# Mutating a nanobody against a BrnT family toxin

A lysine near the N-terminus of the target, a BrnT family toxin, offers a binder three things: a positive charge, a long hydrocarbon stem and backbone groups for hydrogen bonding. Around it lie a short strand and a stretch of largely hydrophobic surface.

The binder is a nanobody (VHH). Every structure and binding outcome here is computed rather than measured.

Target sequence: MKILAKPIAFEWDKGNINKNLTKHNVTDKEAEEVFGNKPLKIFEDIKHSEEEQRFVAYGKTDSKRSLVIVFTLRKEKIRVISARNQSKKERREYEKQIKTNTKV

Starting nanobody: EVQLVESGGGVVQPGGSLRLSCAASGFTSDDVAISWVRQAPGKGPEWVSSIMGIGGITYYADSVKGRFTISRDNSKNTLYLQMNSLRPEDTALYYCAREENLTVIDFDKSSQGTLVTVSS

Here is the predicted structure of the unmutated complex.
Amino acid sequence: MKILAKPIAFEWDKGNINKNLTKHNVTDKEAEEVFGNKPLKIFEDIKHSEEEQRFVAYGKTDSKRSLVIVFTLRKEKIRVISARNQSKKERREYEKQIKTNTKV
Amino acid sequence: EVQLVESGGGVVQPGGSLRLSCAASGFTSDDVAISWVRQAPGKGPEWVSSIMGIGGITYYADSVKGRFTISRDNSKNTLYLQMNSLRPEDTALYYCAREENLTVIDFDKSSQGTLVTVSS
Repeated sequence: MKILAKPIAFEWDKGNINKNLTKHNVTDKEAEEVFGNKPLKIFEDIKHSEEEQRFVAYGKTDSKRSLVIVFTLRKEKIRVISARNQSKKERREYEKQIKTNTKV
Repeated sequence: EVQLVESGGGVVQPGGSLRLSCAASGFTSDDVAISWVRQAPGKGPEWVSSIMGIGGITYYADSVKGRFTISRDNSKNTLYLQMNSLRPEDTALYYCAREENLTVIDFDKSSQGTLVTVSS
């Protein structure tokens, strides 16, 4: 098994750095972890795709914290817009979509 | 089990072009991304390009940007890599890989890949 890290970077600047820590108690590091962990589910955020295509990610941090993250891709970098805990409804939907195939 | 079969490799002169194909039984919209990875003789694996499963957004390693184009035909469950302006340093075995996350590839494949040789 070989794990290959892609050189896709995150965009952090004054507009988004530490914002989710203040608003939602989610560190920038925790948000980044979601994109490298599985299971990860990504949907298009049509309502907010005005000038840039936006996406919504559902996944887990290294510590298994379940997050929902709104992000965009700018110049091949991931720009986190919002990161917060999944609601109870969102967690149920996320787990339903994962489909646990733990057959013996 | 998802089976990945790469094809389209060959021998080409510098400046030439090749189009690689990756046929996959079982690629779905649930895959986060699909990628091309290459391994040159005596080197470790190197990420080349990815396409997201949703939104169709593409990414490229700096070394291939502007020369390679990744694309996907969902009706045929096939991933393509159009390689133009090939250079000797592009010589490698090329593999495709499905991804279950966005920033990390778990490259543990038993496929043979498809060999691209760029030489005069």

Numbering runs sequentially along each chain, not by an antibody scheme. All mutations are in the nanobody. Each candidate is made from and compared with the current lead, initially the starting design.

## Thr103→Asp and Ile105→Arg

Problem: Thr103 hydrogen-bonds to the backbone of target Lys6 and Phe35 and rests against Phe10 and Phe35. Ile105 pairs backbones with target Leu4 and touches Leu4 and Lys6. Rate Thr103→Asp with Ile105→Arg as positive, negative or null for predicted affinity.

Solution: Negative, most likely, and strongly so. No reliable binding arrangement emerges. Charges are probably costly among these nonpolar contacts, though neither mutation can be blamed alone.

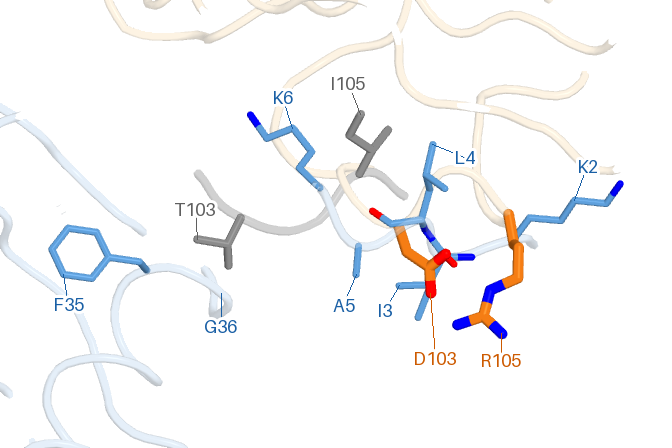
Thr103→Asp and Ile105→Arg are overlaid on the earlier pose, with old side chains gray, new ones orange and target residues, including Leu4, Lys6 and Phe35, blue. Throughout, dashed lines are the polar contacts of just the one model drawn; the text goes by what most predictions agree on, which may be fewer bonds.

## Met52→Leu

Problem: Met52 lies against target Ile42. Is predicted binding better after Met52→Leu, or not?

Solution: Not better; about unchanged, so methionine stays. Leu52 only grazes target Leu73, suggesting that the contact with Ile42 is dispensable.

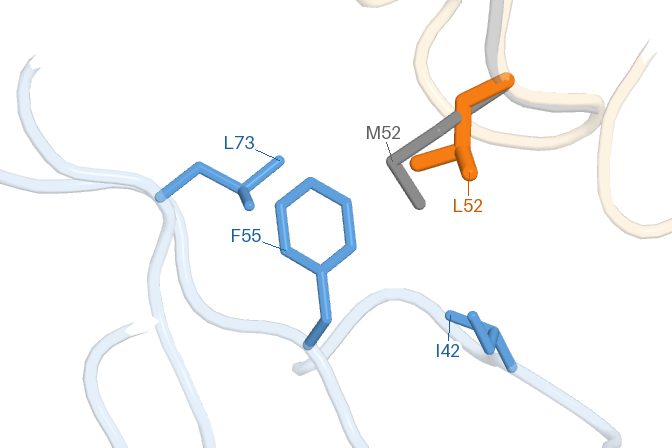
Met52→Leu is shown with target Ile42, Phe55 and Leu73.

## Met52→Ile and Tyr59→Val

Problem: Met52 touches target Ile42, while Tyr59 covers target Ile8, Leu73 and Glu76. Does Met52→Ile with Tyr59→Val sacrifice predicted binding strength?

Solution: Yes, predicted strength is sacrificed. Ile52 scarcely reaches target Ile42, and Val59 just brushes target Ile8 and Glu76. Binder Thr103 also loses its hold on target Phe35. Removing the broad ring may leave a gap, but the two effects are not separated.

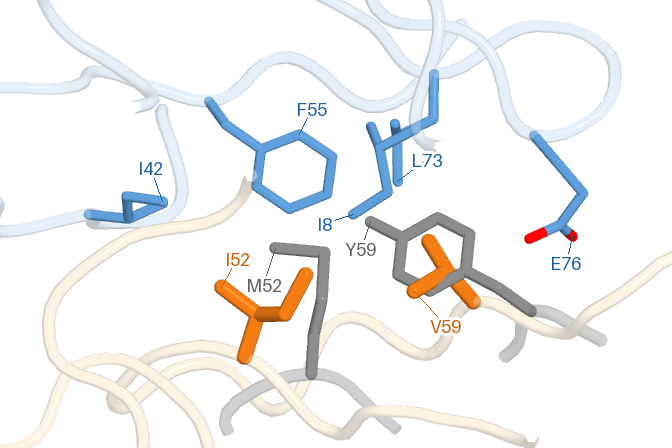
Met52→Ile and Tyr59→Val appear with target Ile8, Ile42, Leu73 and Glu76.

## Ile105→Trp and Asp108→Glu

Problem: Ile105 sits against target Leu4 and Lys6, and Asp108 against target Met1. Rate Ile105→Trp with Asp108→Glu as positive, negative or null for predicted affinity.

Solution: Strongly negative, most likely. The nanobody's placement becomes uncertain. Tryptophan may be too bulky for the backbone pairing with target Leu4, although Glu108 could contribute.

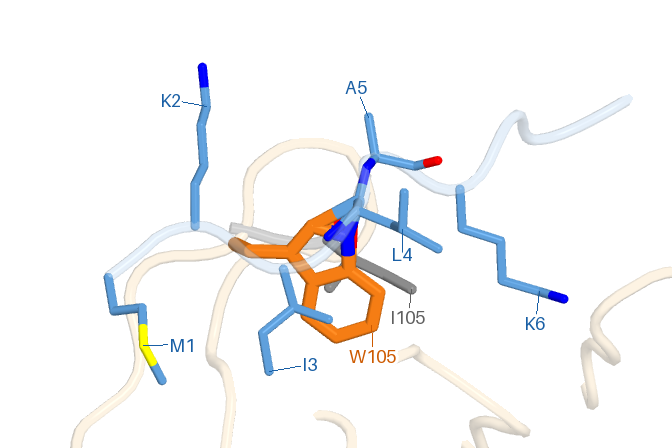
Ile105→Trp is shown beside target Met1 through Lys6.

## Ile54→Tyr and Phe107→Tyr

Problem: Ile54 contacts target Ile42, Phe43 and Glu44. Phe107 touches target Lys2 and pairs with its backbone. Is predicted binding better with tyrosine at both positions, or not?

Solution: Not. It is predicted to be far worse, with no dependable model of the complex. Either new hydroxyl might be awkward to bury, but there are no trustworthy contacts to check.

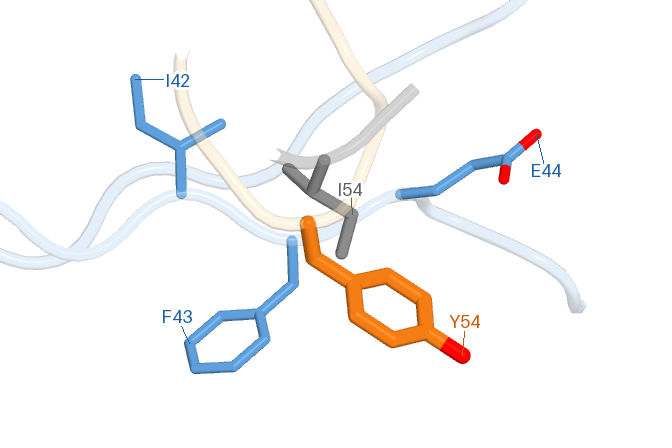
Ile54→Tyr is shown with target Ile42, Phe43 and Glu44.

## Gly55→Tyr

Problem: Gly55 skims target Gln53 and Phe55. Does Gly55→Tyr sacrifice predicted binding strength?

Solution: Yes, a great deal, and the prediction finds no convincing fit. The nanobody loop may need glycine's unusual backbone angles, or may lack room for a ring.

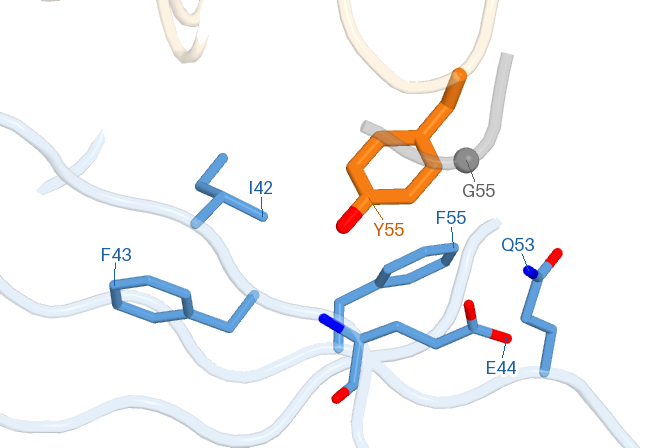
Gly55→Tyr appears with target Ile42, Gln53 and Phe55.

## Ile54→Trp

Problem: Ile54 rests on target Ile42, Phe43 and Glu44. Rate Ile54→Trp as positive, negative or null for predicted affinity.

Solution: Null, most likely, so isoleucine stays. Trp54 reaches target Ile42, Phe55, Phe71 and Leu73, but binder Thr103 loses its hydrogen bonds to target Phe35. The gain and loss may cancel.

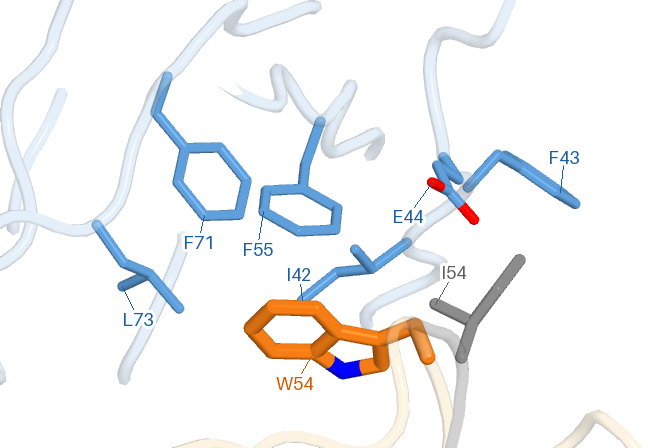
Ile54→Trp is shown with target Ile42, Phe55, Phe71 and Leu73.

## Met52→Leu and Ile105→Val

Problem: Met52 meets target Ile42, and Ile105 meets target Leu4 and Lys6. Is predicted binding better after Met52→Leu with Ile105→Val, or not?

Solution: Not better; much the same, and neither is kept. Leu52 again grazes target Leu73. Val105 stops packing against target Leu4 but retains their backbone hydrogen bond and its contact with Lys6, which may be enough.

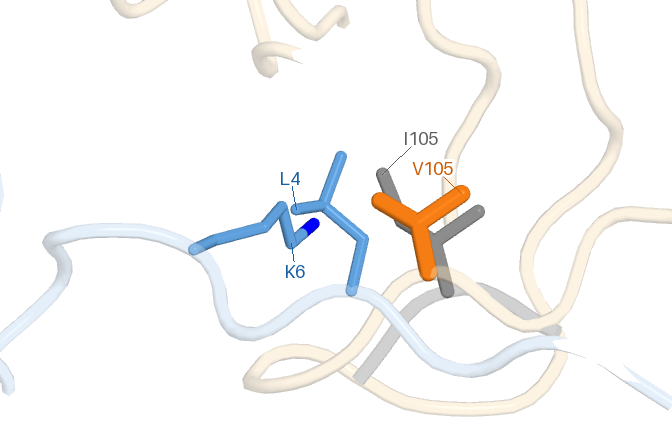
Ile105→Val is shown with target Leu4 and Lys6.

## Leu102→Tyr and Thr103→Gln

Problem: Both original residues hydrogen-bond through their backbones to target Lys6 and Phe35. Leu102 nestles against target Phe35 and Ile78, and Thr103 against target Phe10 and Phe35. Does Leu102→Tyr with Thr103→Gln sacrifice predicted binding strength?

Solution: Yes, heavily. No credible bound position is predicted. A bulkier ring, a long polar side chain or both may dislodge this closely fitted loop.

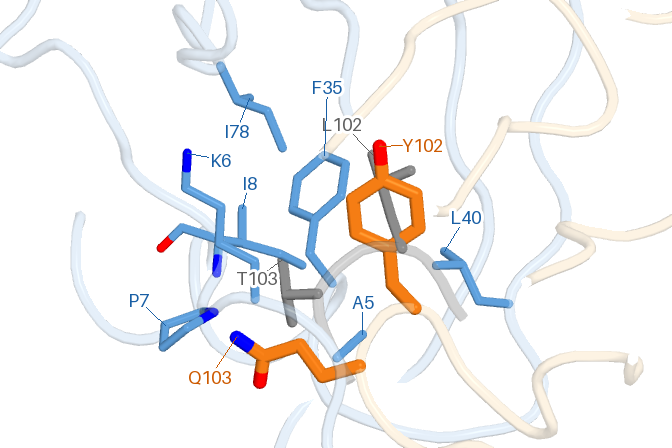
Leu102→Tyr and Thr103→Gln appear with target Lys6, Phe35 and Ile78.

## Ser50→Asp and Asn101→Trp

Problem: Ser50 hydrogen-bonds to target Lys6. Binder Asn101 touches target Gly36 and hydrogen-bonds to its backbone. Rate Ser50→Asp with Asn101→Trp as positive, negative or null for predicted affinity.

Solution: Very negative, most likely, leaving the complex poorly defined. Aspartate could in principle pair with lysine, but burying its charge or accommodating tryptophan may cost more.

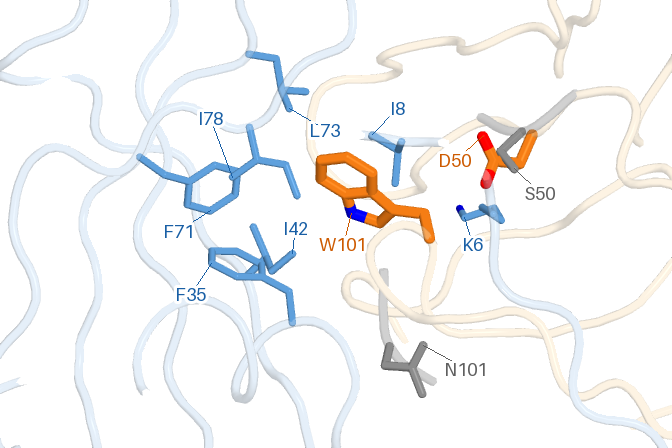
Ser50→Asp and Asn101→Trp are overlaid on the earlier pose with target Lys6, Ile8 and Phe35.

## Asn101→Leu

Problem: Binder Asn101 offers its amide to the backbone of target Gly36. Is predicted binding better after Asn101→Leu alone, or not?

Solution: Not. The prediction is far worse, and the nanobody cannot be placed reliably. Leucine is similar in size but nonpolar, so it probably suits this patch of target backbone poorly.

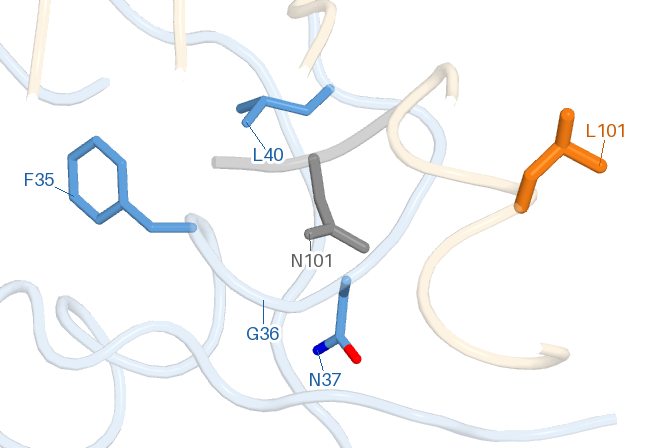
Asn101→Leu is overlaid on the earlier pose with target Phe35, Gly36 and Asn37.

## Tyr59→Trp

Problem: Tyr59 lies across target Ile8, Leu73 and Glu76. Does Tyr59→Trp sacrifice predicted binding strength?

Solution: No, predicted strength improves, and this candidate becomes the current lead. Trp59 keeps those contacts and adds a hydrogen bond to the backbone of target Glu76. Binder Thr103 also gains one to the backbone of target Gly36. The indole probably helps by combining a broad face with a well-placed donor.

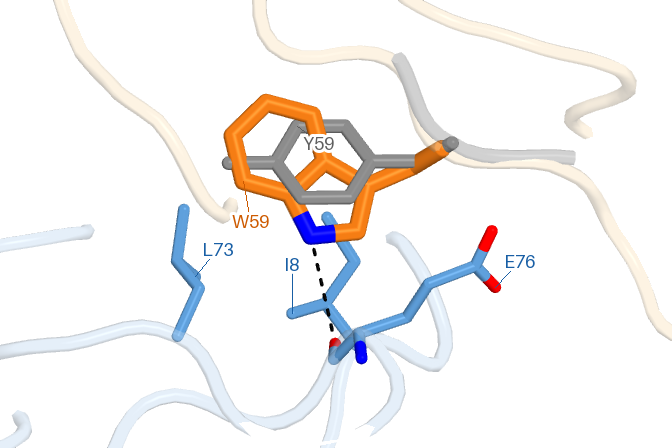
Tyr59→Trp is shown with target Ile8, Leu73 and Glu76.

## Ile105→Leu

Problem: Ile105 touches target Leu4 and Lys6 and pairs backbones with Leu4. Rate Ile105→Leu as positive, negative or null for predicted affinity.

Solution: Null, most likely, and the current lead stands. Leu105 makes the same contacts, though binder Val37 loses touch with target Leu4. Modest aliphatic side chains seem interchangeable here.

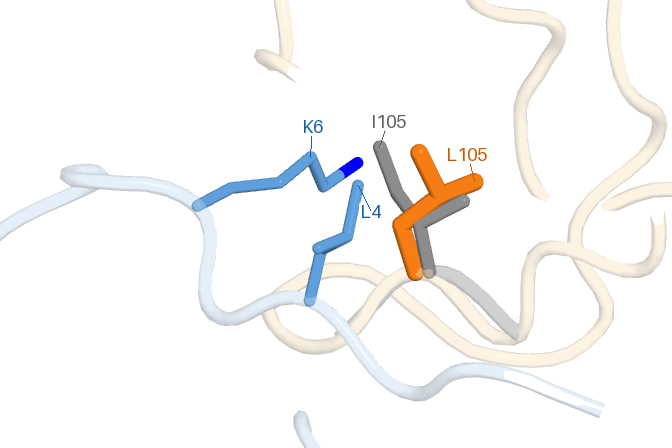
Ile105→Leu appears beside target Leu4 and Lys6.

## Ile57→Val and Val104→Thr

Problem: In the current lead, Ile57 touches target Leu73 and Val104 touches target Gly36. Is predicted binding better after Ile57→Val with Val104→Thr, or not?

Solution: Better, yes, and both mutations join the current lead. Val57 contacts target Phe55 and Leu73, Thr104 lies against target Ile3, and binder Thr103 gives up its bond to target Gly36. The loops may settle more comfortably, but neither mutation earns sole credit.

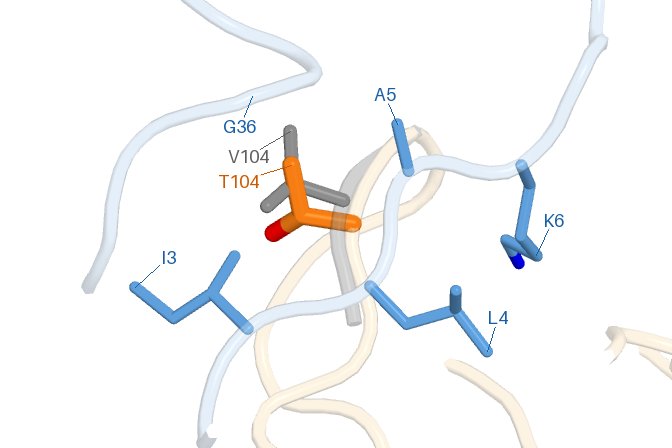
Val104→Thr is shown with target Ile3 through Lys6 and Gly36.

## Val57→Ile and Trp59→Tyr

Problem: Val57 touches target Phe55 and Leu73. Trp59 covers target Ile8, Leu73 and Glu76 and bonds to the Glu76 backbone. Does restoring Ile57 and Tyr59 sacrifice predicted binding strength?

Solution: Yes, predicted strength falls, so Val57 and Trp59 stay. Both positions keep their packing partners, but the hydrogen bond disappears. Binder Leu102 gains target Phe71, while binder Met52 loses target Phe55. The missing bond is a plausible cause, consistent with Tyr59→Trp alone, though position 57 may contribute.

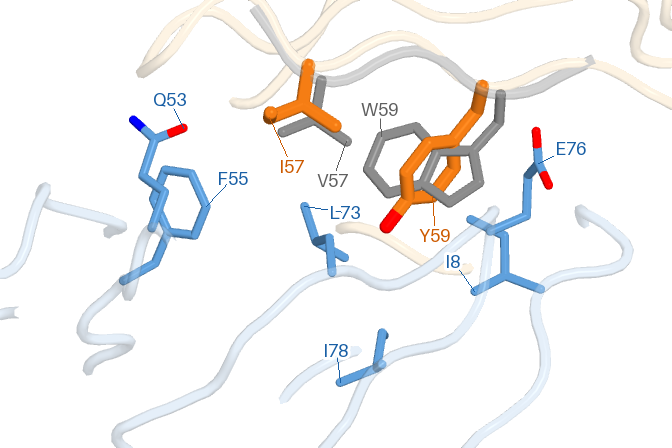
Val57→Ile and Trp59→Tyr appear with target Ile8, Phe55, Leu73 and Glu76.

## Thr103→Leu

Problem: Thr103 pairs backbones with target Lys6 and Phe35, touches Phe35 and bonds to its backbone through the threonine hydroxyl. Rate Thr103→Leu as positive, negative or null for predicted affinity.

Solution: Positive, most likely, making this candidate the current lead. Leu103 keeps the backbone pairing and fits against target Ile8, Phe10, Phe35 and Gly36. Filling this hydrophobic pocket apparently outweighs losing the hydroxyl's bond.

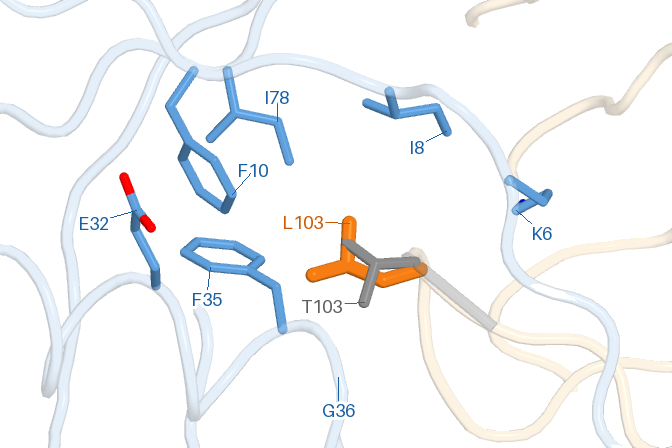
Thr103→Leu is shown with target Ile8, Phe10, Phe35 and Gly36.

## Asn101→Thr

Problem: Binder Asn101 rests on target Gly36 and bonds to its backbone. Is predicted binding better after Asn101→Thr, or not?

Solution: Not better; roughly unchanged, so asparagine stays. Thr101 touches target Gly36 and Asn37 without that hydrogen bond. Given the leucine result, a small polar side chain may matter more than the bond itself.

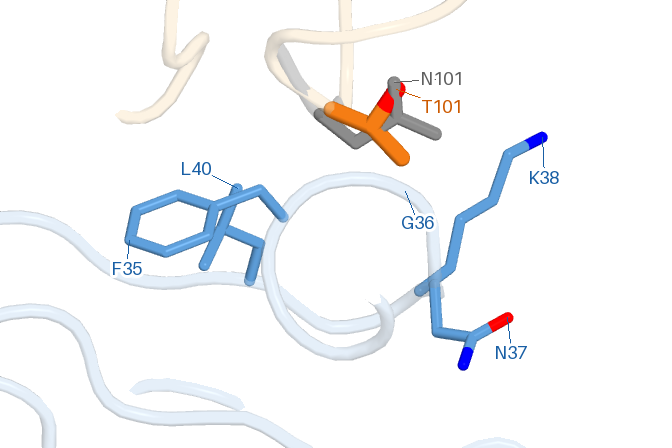
Asn101→Thr appears with target Gly36 and Asn37.

## Ser50→Trp

Problem: Ser50 forms a hydrogen bond with target Lys6. Does Ser50→Trp sacrifice predicted binding strength?

Solution: Yes, predicted strength drops sharply, and serine stays. Trp50 presses against target Lys6 and Ile8 without the hydrogen bond, and binder Trp59 and Tyr60 lose their bonds to target Glu76. The large ring probably displaces its neighbours.

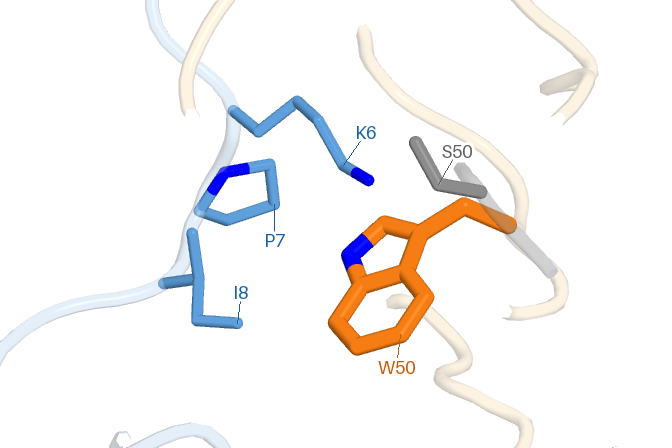
Ser50→Trp is shown with target Lys6, Pro7 and Ile8.

## Glu100→Asp

Problem: Glu100 lies against target Lys38 and forms a salt bridge with it. Rate Glu100→Asp as positive, negative or null for predicted affinity.

Solution: Null, most likely, so glutamate stays. Asp100 preserves both interactions, although binder Glu99 no longer packs against target Lys6. The target's flexible Lys38 can probably reach either acid.

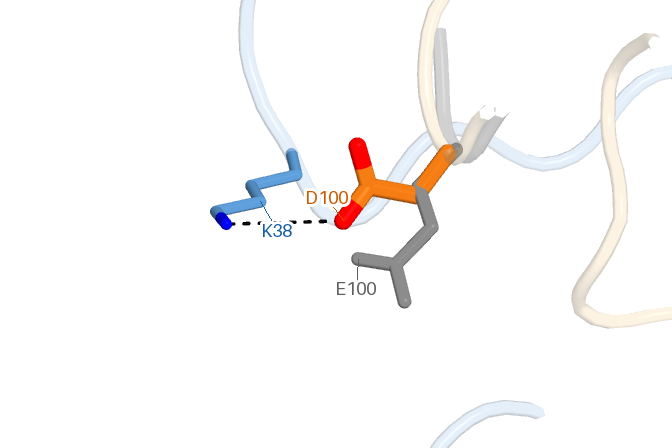
Glu100→Asp is shown with target Lys38.

## What this target wants from a binder

The best design carries Ile57→Val, Tyr59→Trp, Thr103→Leu and Val104→Thr. Its predicted binding is far better than the starting design's, and its interface is modelled with confidence.

Final nanobody: EVQLVESGGGVVQPGGSLRLSCAASGFTSDDVAISWVRQAPGKGPEWVSSIMGIGGVTWYADSVKGRFTISRDNSKNTLYLQMNSLRPEDTALYYCAREENLLTIDFDKSSQGTLVTVSS

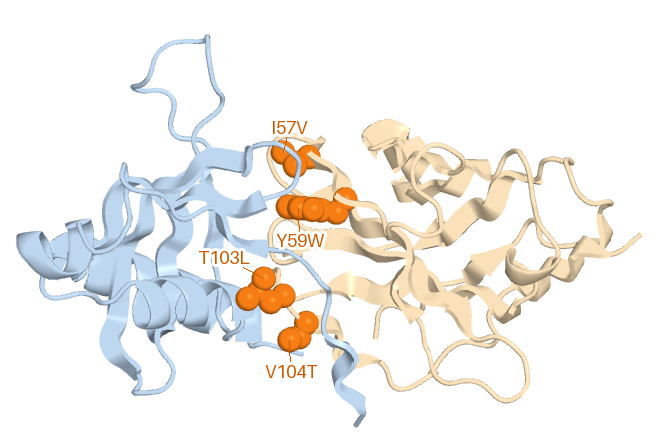
The final complex shows the target in pale blue and the nanobody in pale orange, with mutated side chains as orange spheres.

The predictions favor a nanobody loop whose backbone, at positions 102, 103, 105 and 107, hydrogen-bonds along target Lys2, Leu4, Lys6 and Phe35. Leucine at 103 fills the target pocket around Phe10 and Phe35, with binder Leu102 alongside. Position 105 accepts isoleucine, leucine or valine, while 101 suits small polar asparagine or threonine.

They also favor tryptophan at 59, covering target Ile8 and Leu73 while bonding to the Glu76 backbone, and Val57 with Thr104 as a pair. Binder Ser50 and Glu99 partner target Lys6, and either acid at 100 serves target Lys38. Positions 52 and 54 tolerate some hydrophobic exchanges without gain.

The predictions disfavor large rings at 50 and 55 and leucine at 101. Aspartate or glutamine at 103, arginine or tryptophan at 105, tyrosine at 54, 102 or 107, and valine at 59 also warrant caution, although each appears only alongside another mutation.